Engineer: This site on a Sphingomonas DUF6894 domain-containing protein mixes hydrophobic and acidic side chains, so a nanobody has to cover greasy surface without stranding charges away from water.

Target: MPRFYLHVFNDASVLDTEGSELPDLEAAARDAVQGIRELIAEEVVAGRPISRQHRIEIQDEDGAHLRTVFFGDVLRLRD

Starting nanobody: QVQLQESGGGLVQAGGSLRLSCAASGRTDSIGGMAWFRQTPGKEREFVAAINWKGGITLYADSVKGRLTISRGNAKNTVSLQMNVLKPDDTAVYYCAADDKRKRFRYAYWGQGTQVTVSS

Backbone model:
């Protein structure tokens, strides 16, 4: 299985040092969406603002950029 | 179970250079990488740079790109931050941070900080 690295770009900017073995990029993107949901939940519990521009960037083992998942694209709000 | 100690801070004139070091001790086998942050009074802590232990993967804040360089130090479990062409705006307390492989998406360990002061 290929290995993907999901780096978090928020106020802390966290490098994914281990990566995850996942079947394909779409599986890695779903994992990133779930990670963002958990991070958003933590911010909401703490009463902190959510930035639409915070994101996870998905890279392969060679460091090549594959996809960006923004917090703003995961966050769903209703009027 | 992990302790981080920063060193190398001090007073330097604008345009000068400093090299910061951070050494990790304790249960260091759980660390996958380390980072530098900085903070001025009244402001939030700001990300500076990060590096993984395996090497080859680094990350920099846009504000420091090209002037500050993170690297693995000469000693085991050590990282360095080479700071060139320093500006008064670089004055801050610089903190070392480390992840824990068991806790995704956050830094688990923090040092106490080292002061860098850049005079005009």

Analyst: Every structure and outcome here is a prediction, untested by experiment. Numbering runs sequentially along each chain, without an antibody scheme.

Engineer: The binder's Phe105, in CDR3, rests against the target's Val8, Gly35, Leu39 and Ile56. How does F105L compare with the start?

Analyst: It is predicted to bind far worse, with no reliable pose. Leucine probably cannot fill this hydrophobic patch between helix and strands.

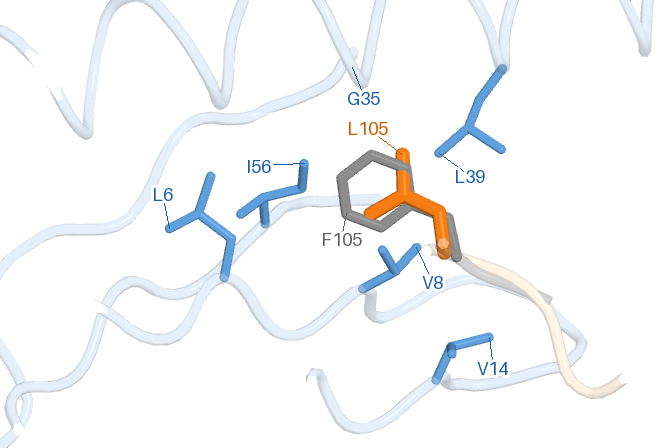
F105L, with the old side chain gray, the new one orange, and target residues including Val8, Leu39 and Ile56 blue. Throughout, dashed lines are the polar contacts of just the one model drawn; only those that persist from model to model count as bonds in the text.

Engineer: Next door, Arg104 forms a salt bridge with the target's Asp31. What is the impact of R104T?

Analyst: Predicted binding strength drops sharply, and the pose is uncertain. Short, neutral threonine presumably cannot replace the charge pair.

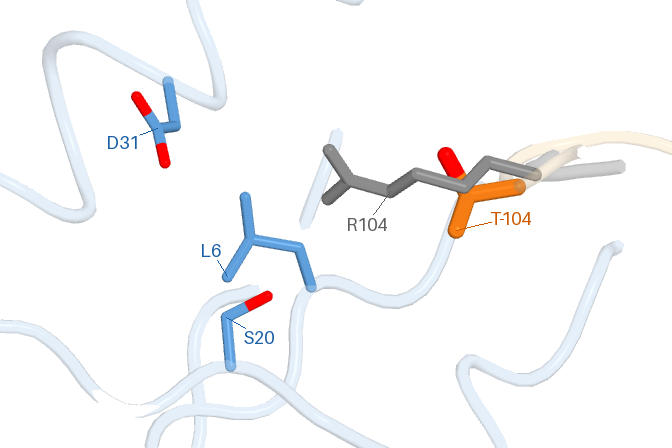
R104T near the target's Leu6, Ser20 and Asp31.

Engineer: Tyr107 in CDR3 touches the target's Ala12 and Val14 and hydrogen-bonds to its Ser13 backbone. Does Y107V hurt?

Analyst: Yes, modelled binding suffers badly. No dependable pose emerges, but valine lacks both the ring and the hydroxyl that may hold this loop.

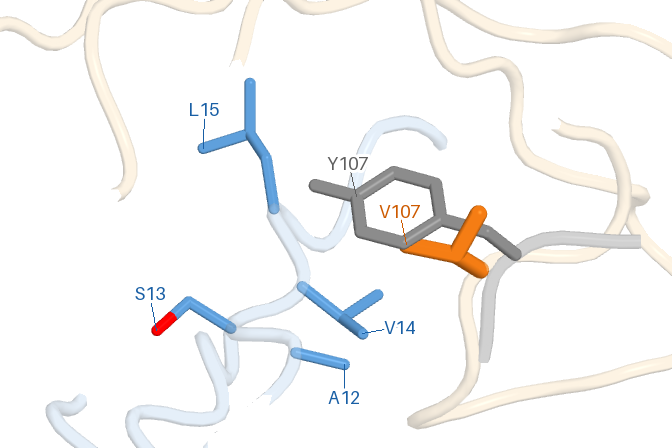
Y107V beside the target's Ala12, Ser13 and Val14.

Engineer: How does R104G compare, given Arg104's bridge to the target's Asp31?

Analyst: It is predicted to bind far worse than the start, without a settled pose. Glycine removes the charge and may also loosen CDR3.

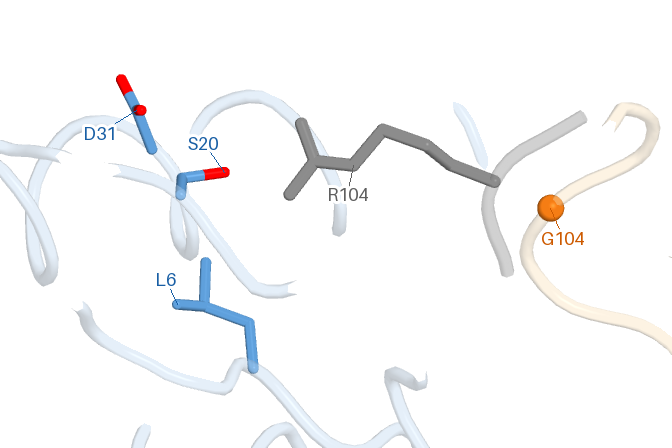
R104G near the target's Leu6, Ser20 and Asp31.

Engineer: Gly33 in CDR1 only grazes the target's Thr17. What does G33D do?

Analyst: Computed binding strength decreases. Asp33 touches and hydrogen-bonds to Thr17, but the binder's Asp99 loses its own bond there, suggesting competition. The binder's Leu59 shifts from target Phe9 to Leu15, its Phe47 leaves Ser13, and its Arg106 settles against Glu42.

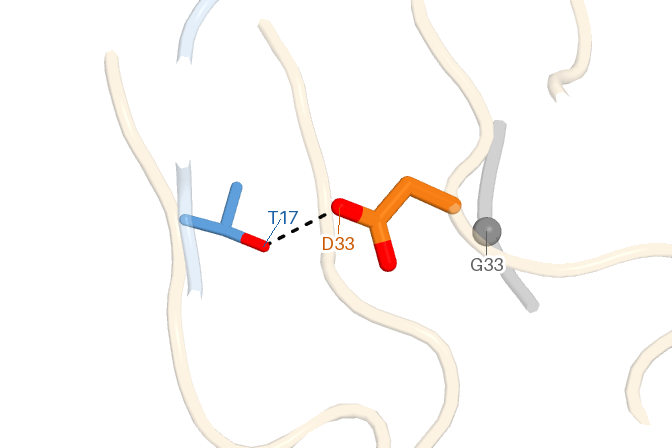
G33D by the target's Thr17, with the old binder laid onto the new pose.

Engineer: Ile51 in CDR2 just brushes the target's Leu15. Does I51G hurt?

Analyst: No, predicted binding is essentially unchanged. Glycine's contact is equally marginal, so this side chain seems to add little at the interface. The swap is not kept.

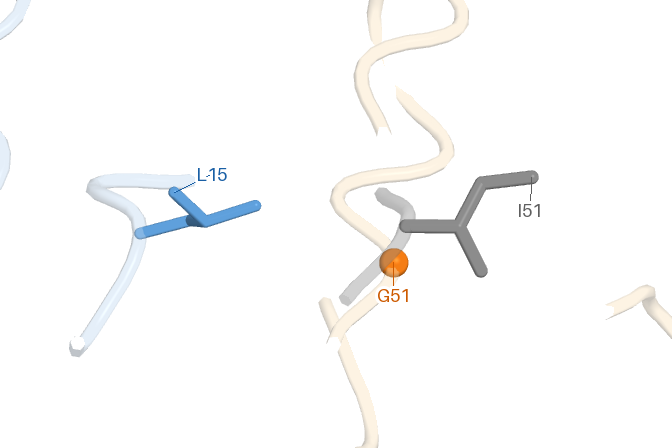
I51G near the target's Leu15.

Engineer: Lys101 in CDR3 lies against the target's Glu18 and forms a salt bridge with it. How does K101Y compare?

Analyst: It is expected to bind comparably, and lysine stays. Tyrosine still leans on Glu18, so its packing may make up for the lost bridge.

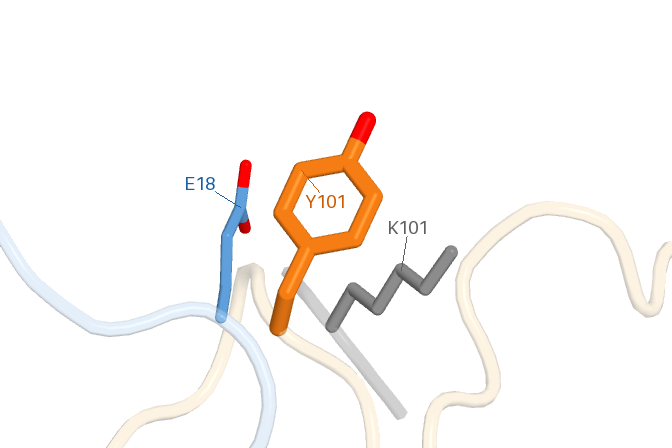
K101Y beside the target's Glu18.

Engineer: What is the impact of F105V, replacing the ring that meets the target's Val8, Gly35, Leu39 and Ile56?

Analyst: Predicted binding strength falls steeply, leaving no trustworthy pose. As with leucine, hydrophobicity without the ring's size and shape seems insufficient.

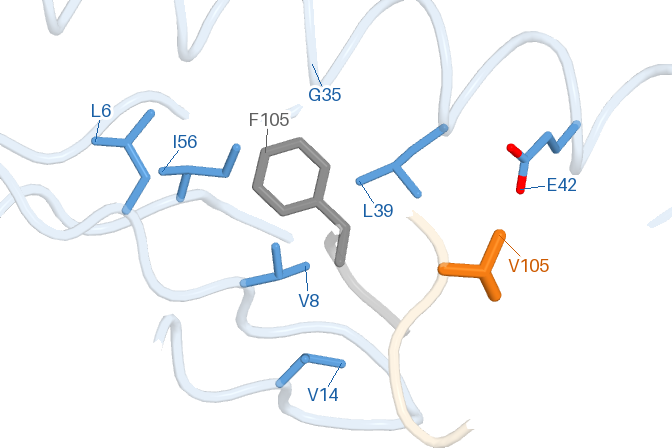
F105V laid onto the earlier design's pose, among target residues including Val8, Gly35, Leu39 and Ile56.

Engineer: Does R104H hurt, where arginine pairs with the target's Asp31?

Analyst: Yes, it hurts predicted binding, though less than threonine or glycine. Its placement is uncertain; histidine, shorter and mostly neutral, is probably a poor partner for aspartate.

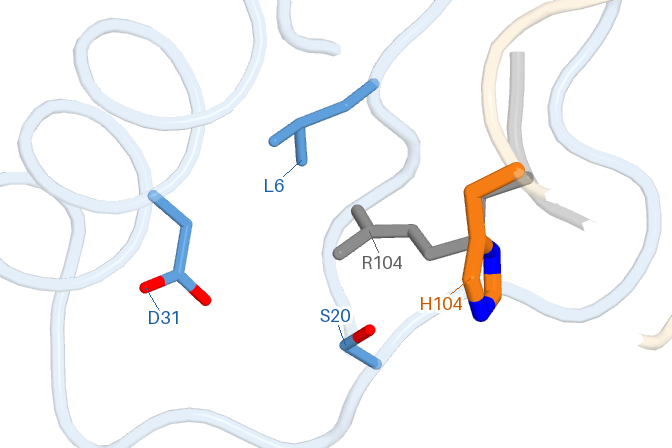
R104H near the target's Leu6, Ser20 and Asp31.

Engineer: How does F105Y compare, on the hydrophobic patch that Phe105 covers?

Analyst: It is predicted to bind worse, though less severely than the leucine and valine variants. Tyrosine keeps the target's Val8, Gly35, Leu39 and Ile56, while the binder's Tyr107 loses Ala12. The added hydroxyl may sit poorly in nonpolar surroundings.

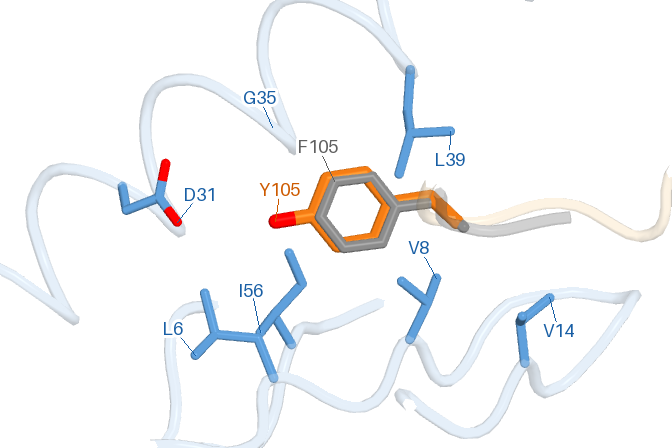
F105Y among target residues including Val8, Gly35, Leu39 and Ile56.

Engineer: What does G33Y do, where glycine scarcely reaches the target's Thr17?

Analyst: Modelled binding strength decreases, with no clear pose. Since aspartate also loses here, there may be little room for a side chain.

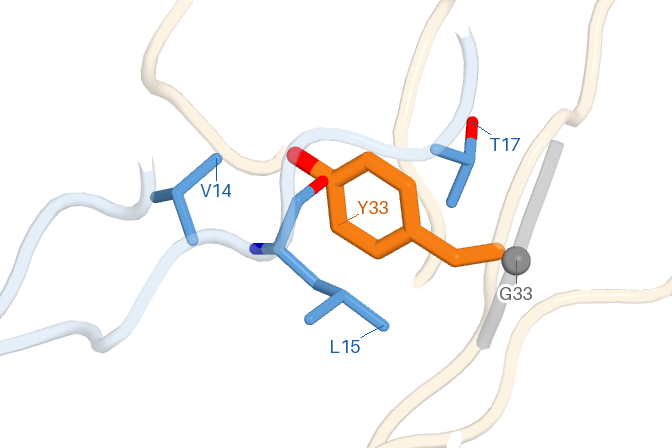
G33Y near the target's Val14, Leu15 and Thr17.

Engineer: Asp99 in CDR3 hydrogen-bonds to the target's Thr17. Does D99E hurt?

Analyst: No, it helps predicted binding, and this becomes the best design so far. Glu99 gives up that bond and rests on the target's Val14, while the binder's Leu59 gains Leu15. The longer side chain probably reaches nonpolar surface more easily.

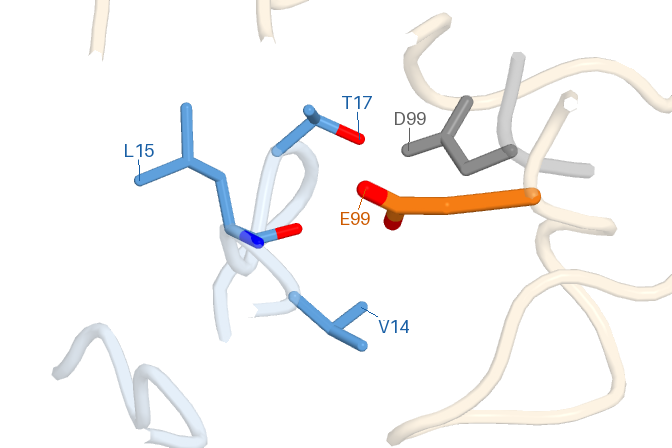
D99E beside the target's Val14, Leu15 and Thr17.

Engineer: Gly55 in CDR2 has no lasting contact with the target. How does adding G55S compare with D99E alone?

Analyst: It is predicted to bind worse, so glycine stays. Serine makes no steady contact either. The binder's Glu99 gains a hydrogen bond to the target's Leu15 backbone, and its Phe105 loses contact with Leu6. These shifts don't clearly explain the result.

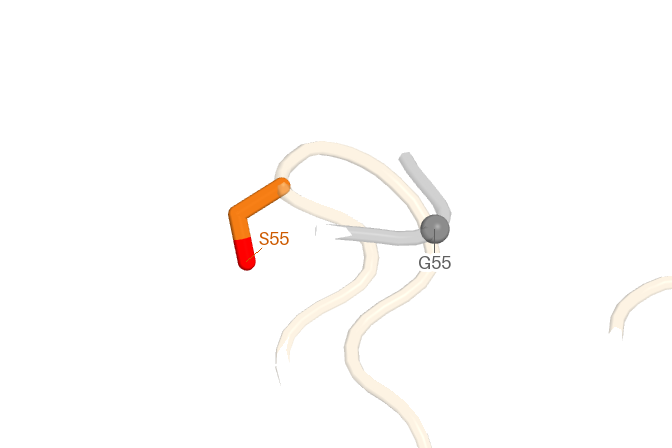
G55S, with the old binder laid onto the new pose and no target residue close enough to draw.

Engineer: The binder's Glu99 rests on the target's Val14. What is the impact of E99I?

Analyst: Computed binding strength increases, and the swap is carried forward. Ile99 contacts both Val14 and Thr17. A branched hydrocarbon likely suits their methyl groups and avoids burying a charge against an acidic target.

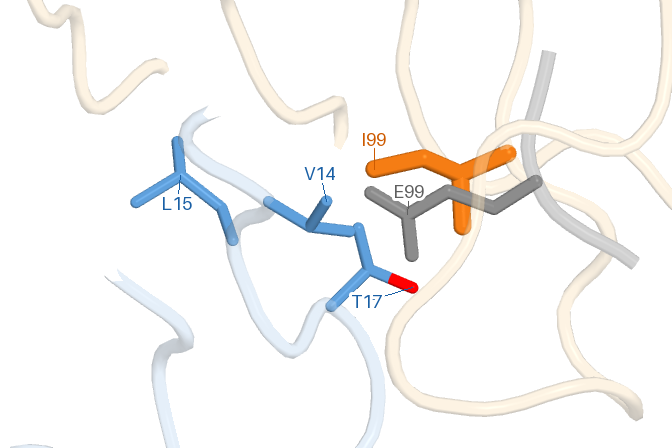
E99I beside the target's Val14, Leu15 and Thr17.

Engineer: In the best design so far, Lys101 lies against the target's Glu18. Does K101N hurt?

Analyst: Yes, it hurts modelled binding, and lysine stays. Asparagine keeps that contact and adds hydrogen bonds to the target's Thr17 and Glu18, so contacts alone don't explain the loss. Perhaps the larger lysine and tyrosine cover this spot better.

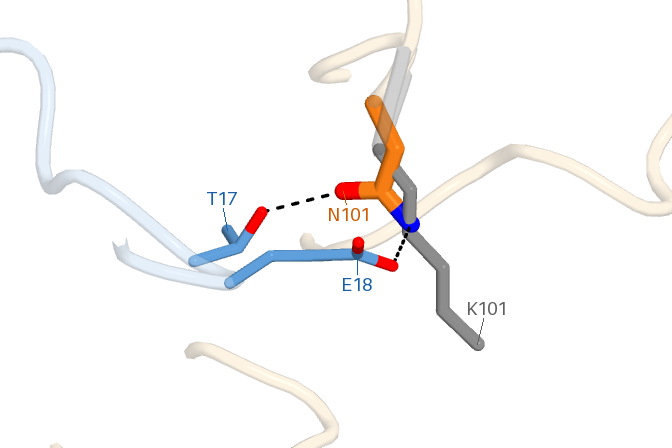
K101N beside the target's Thr17 and Glu18.

Engineer: Asn52 in CDR2 touches the target's Thr17. How does N52S compare with the best design so far?

Analyst: It is predicted to bind better and is kept. Ser52 still touches Thr17, so the contacts offer no clear reason; a smaller side chain may simply fit more comfortably.

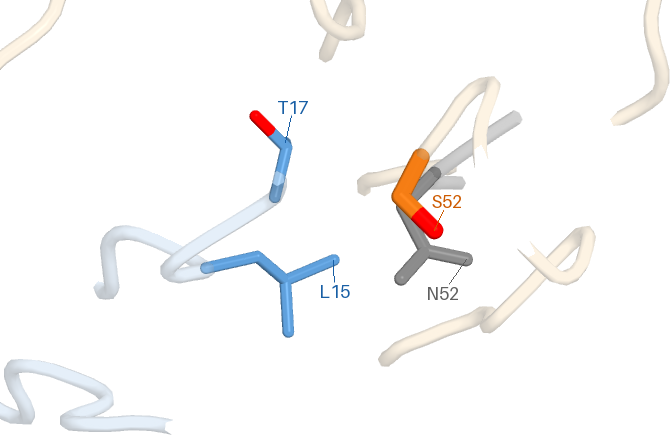
N52S near the target's Leu15 and Thr17.

Engineer: Which design comes out best overall?

Analyst: The one carrying N52S and D99I, the latter reached through glutamate. It is predicted to bind far better than the start, with a confidently modelled interface.

Final design: QVQLQESGGGLVQAGGSLRLSCAASGRTDSIGGMAWFRQTPGKEREFVAAISWKGGITLYADSVKGRLTISRGNAKNTVSLQMNVLKPDDTAVYYCAAIDKRKRFRYAYWGQGTQVTVSS

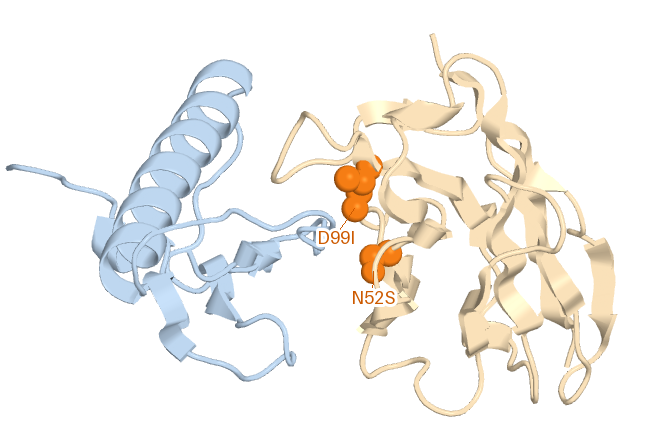
The final complex, with the target pale blue, the binder pale orange, and the changed side chains Ser52 and Ile99 as orange spheres.

Engineer: What does this target want from a binder?

Analyst: The predictions favor an interface carried by CDR3: phenylalanine at 105 on the target's Leu6, Val8, Gly35, Leu39 and Ile56, arginine at 104 for Asp31, and tyrosine at 107 along Ala12 to Val14. The binder's Arg106 also pairs with the target's Glu42, and its framework residues Phe37, Phe47 and Leu59 add packing, though no swap tests these.

Against the target's Val14, Leu15 and Thr17, the predictions favor hydrophobic isoleucine at 99 over either acid, along with small serine at 52. Position 101 accepts lysine or tyrosine. They disfavor shrinking 104, 105 or 107, adding a hydroxyl at 105, and replacing Gly33 or Gly55. Extra hydrogen bonds are no guarantee either: Asp33 and Asn101 both make new ones, yet are predicted to weaken binding.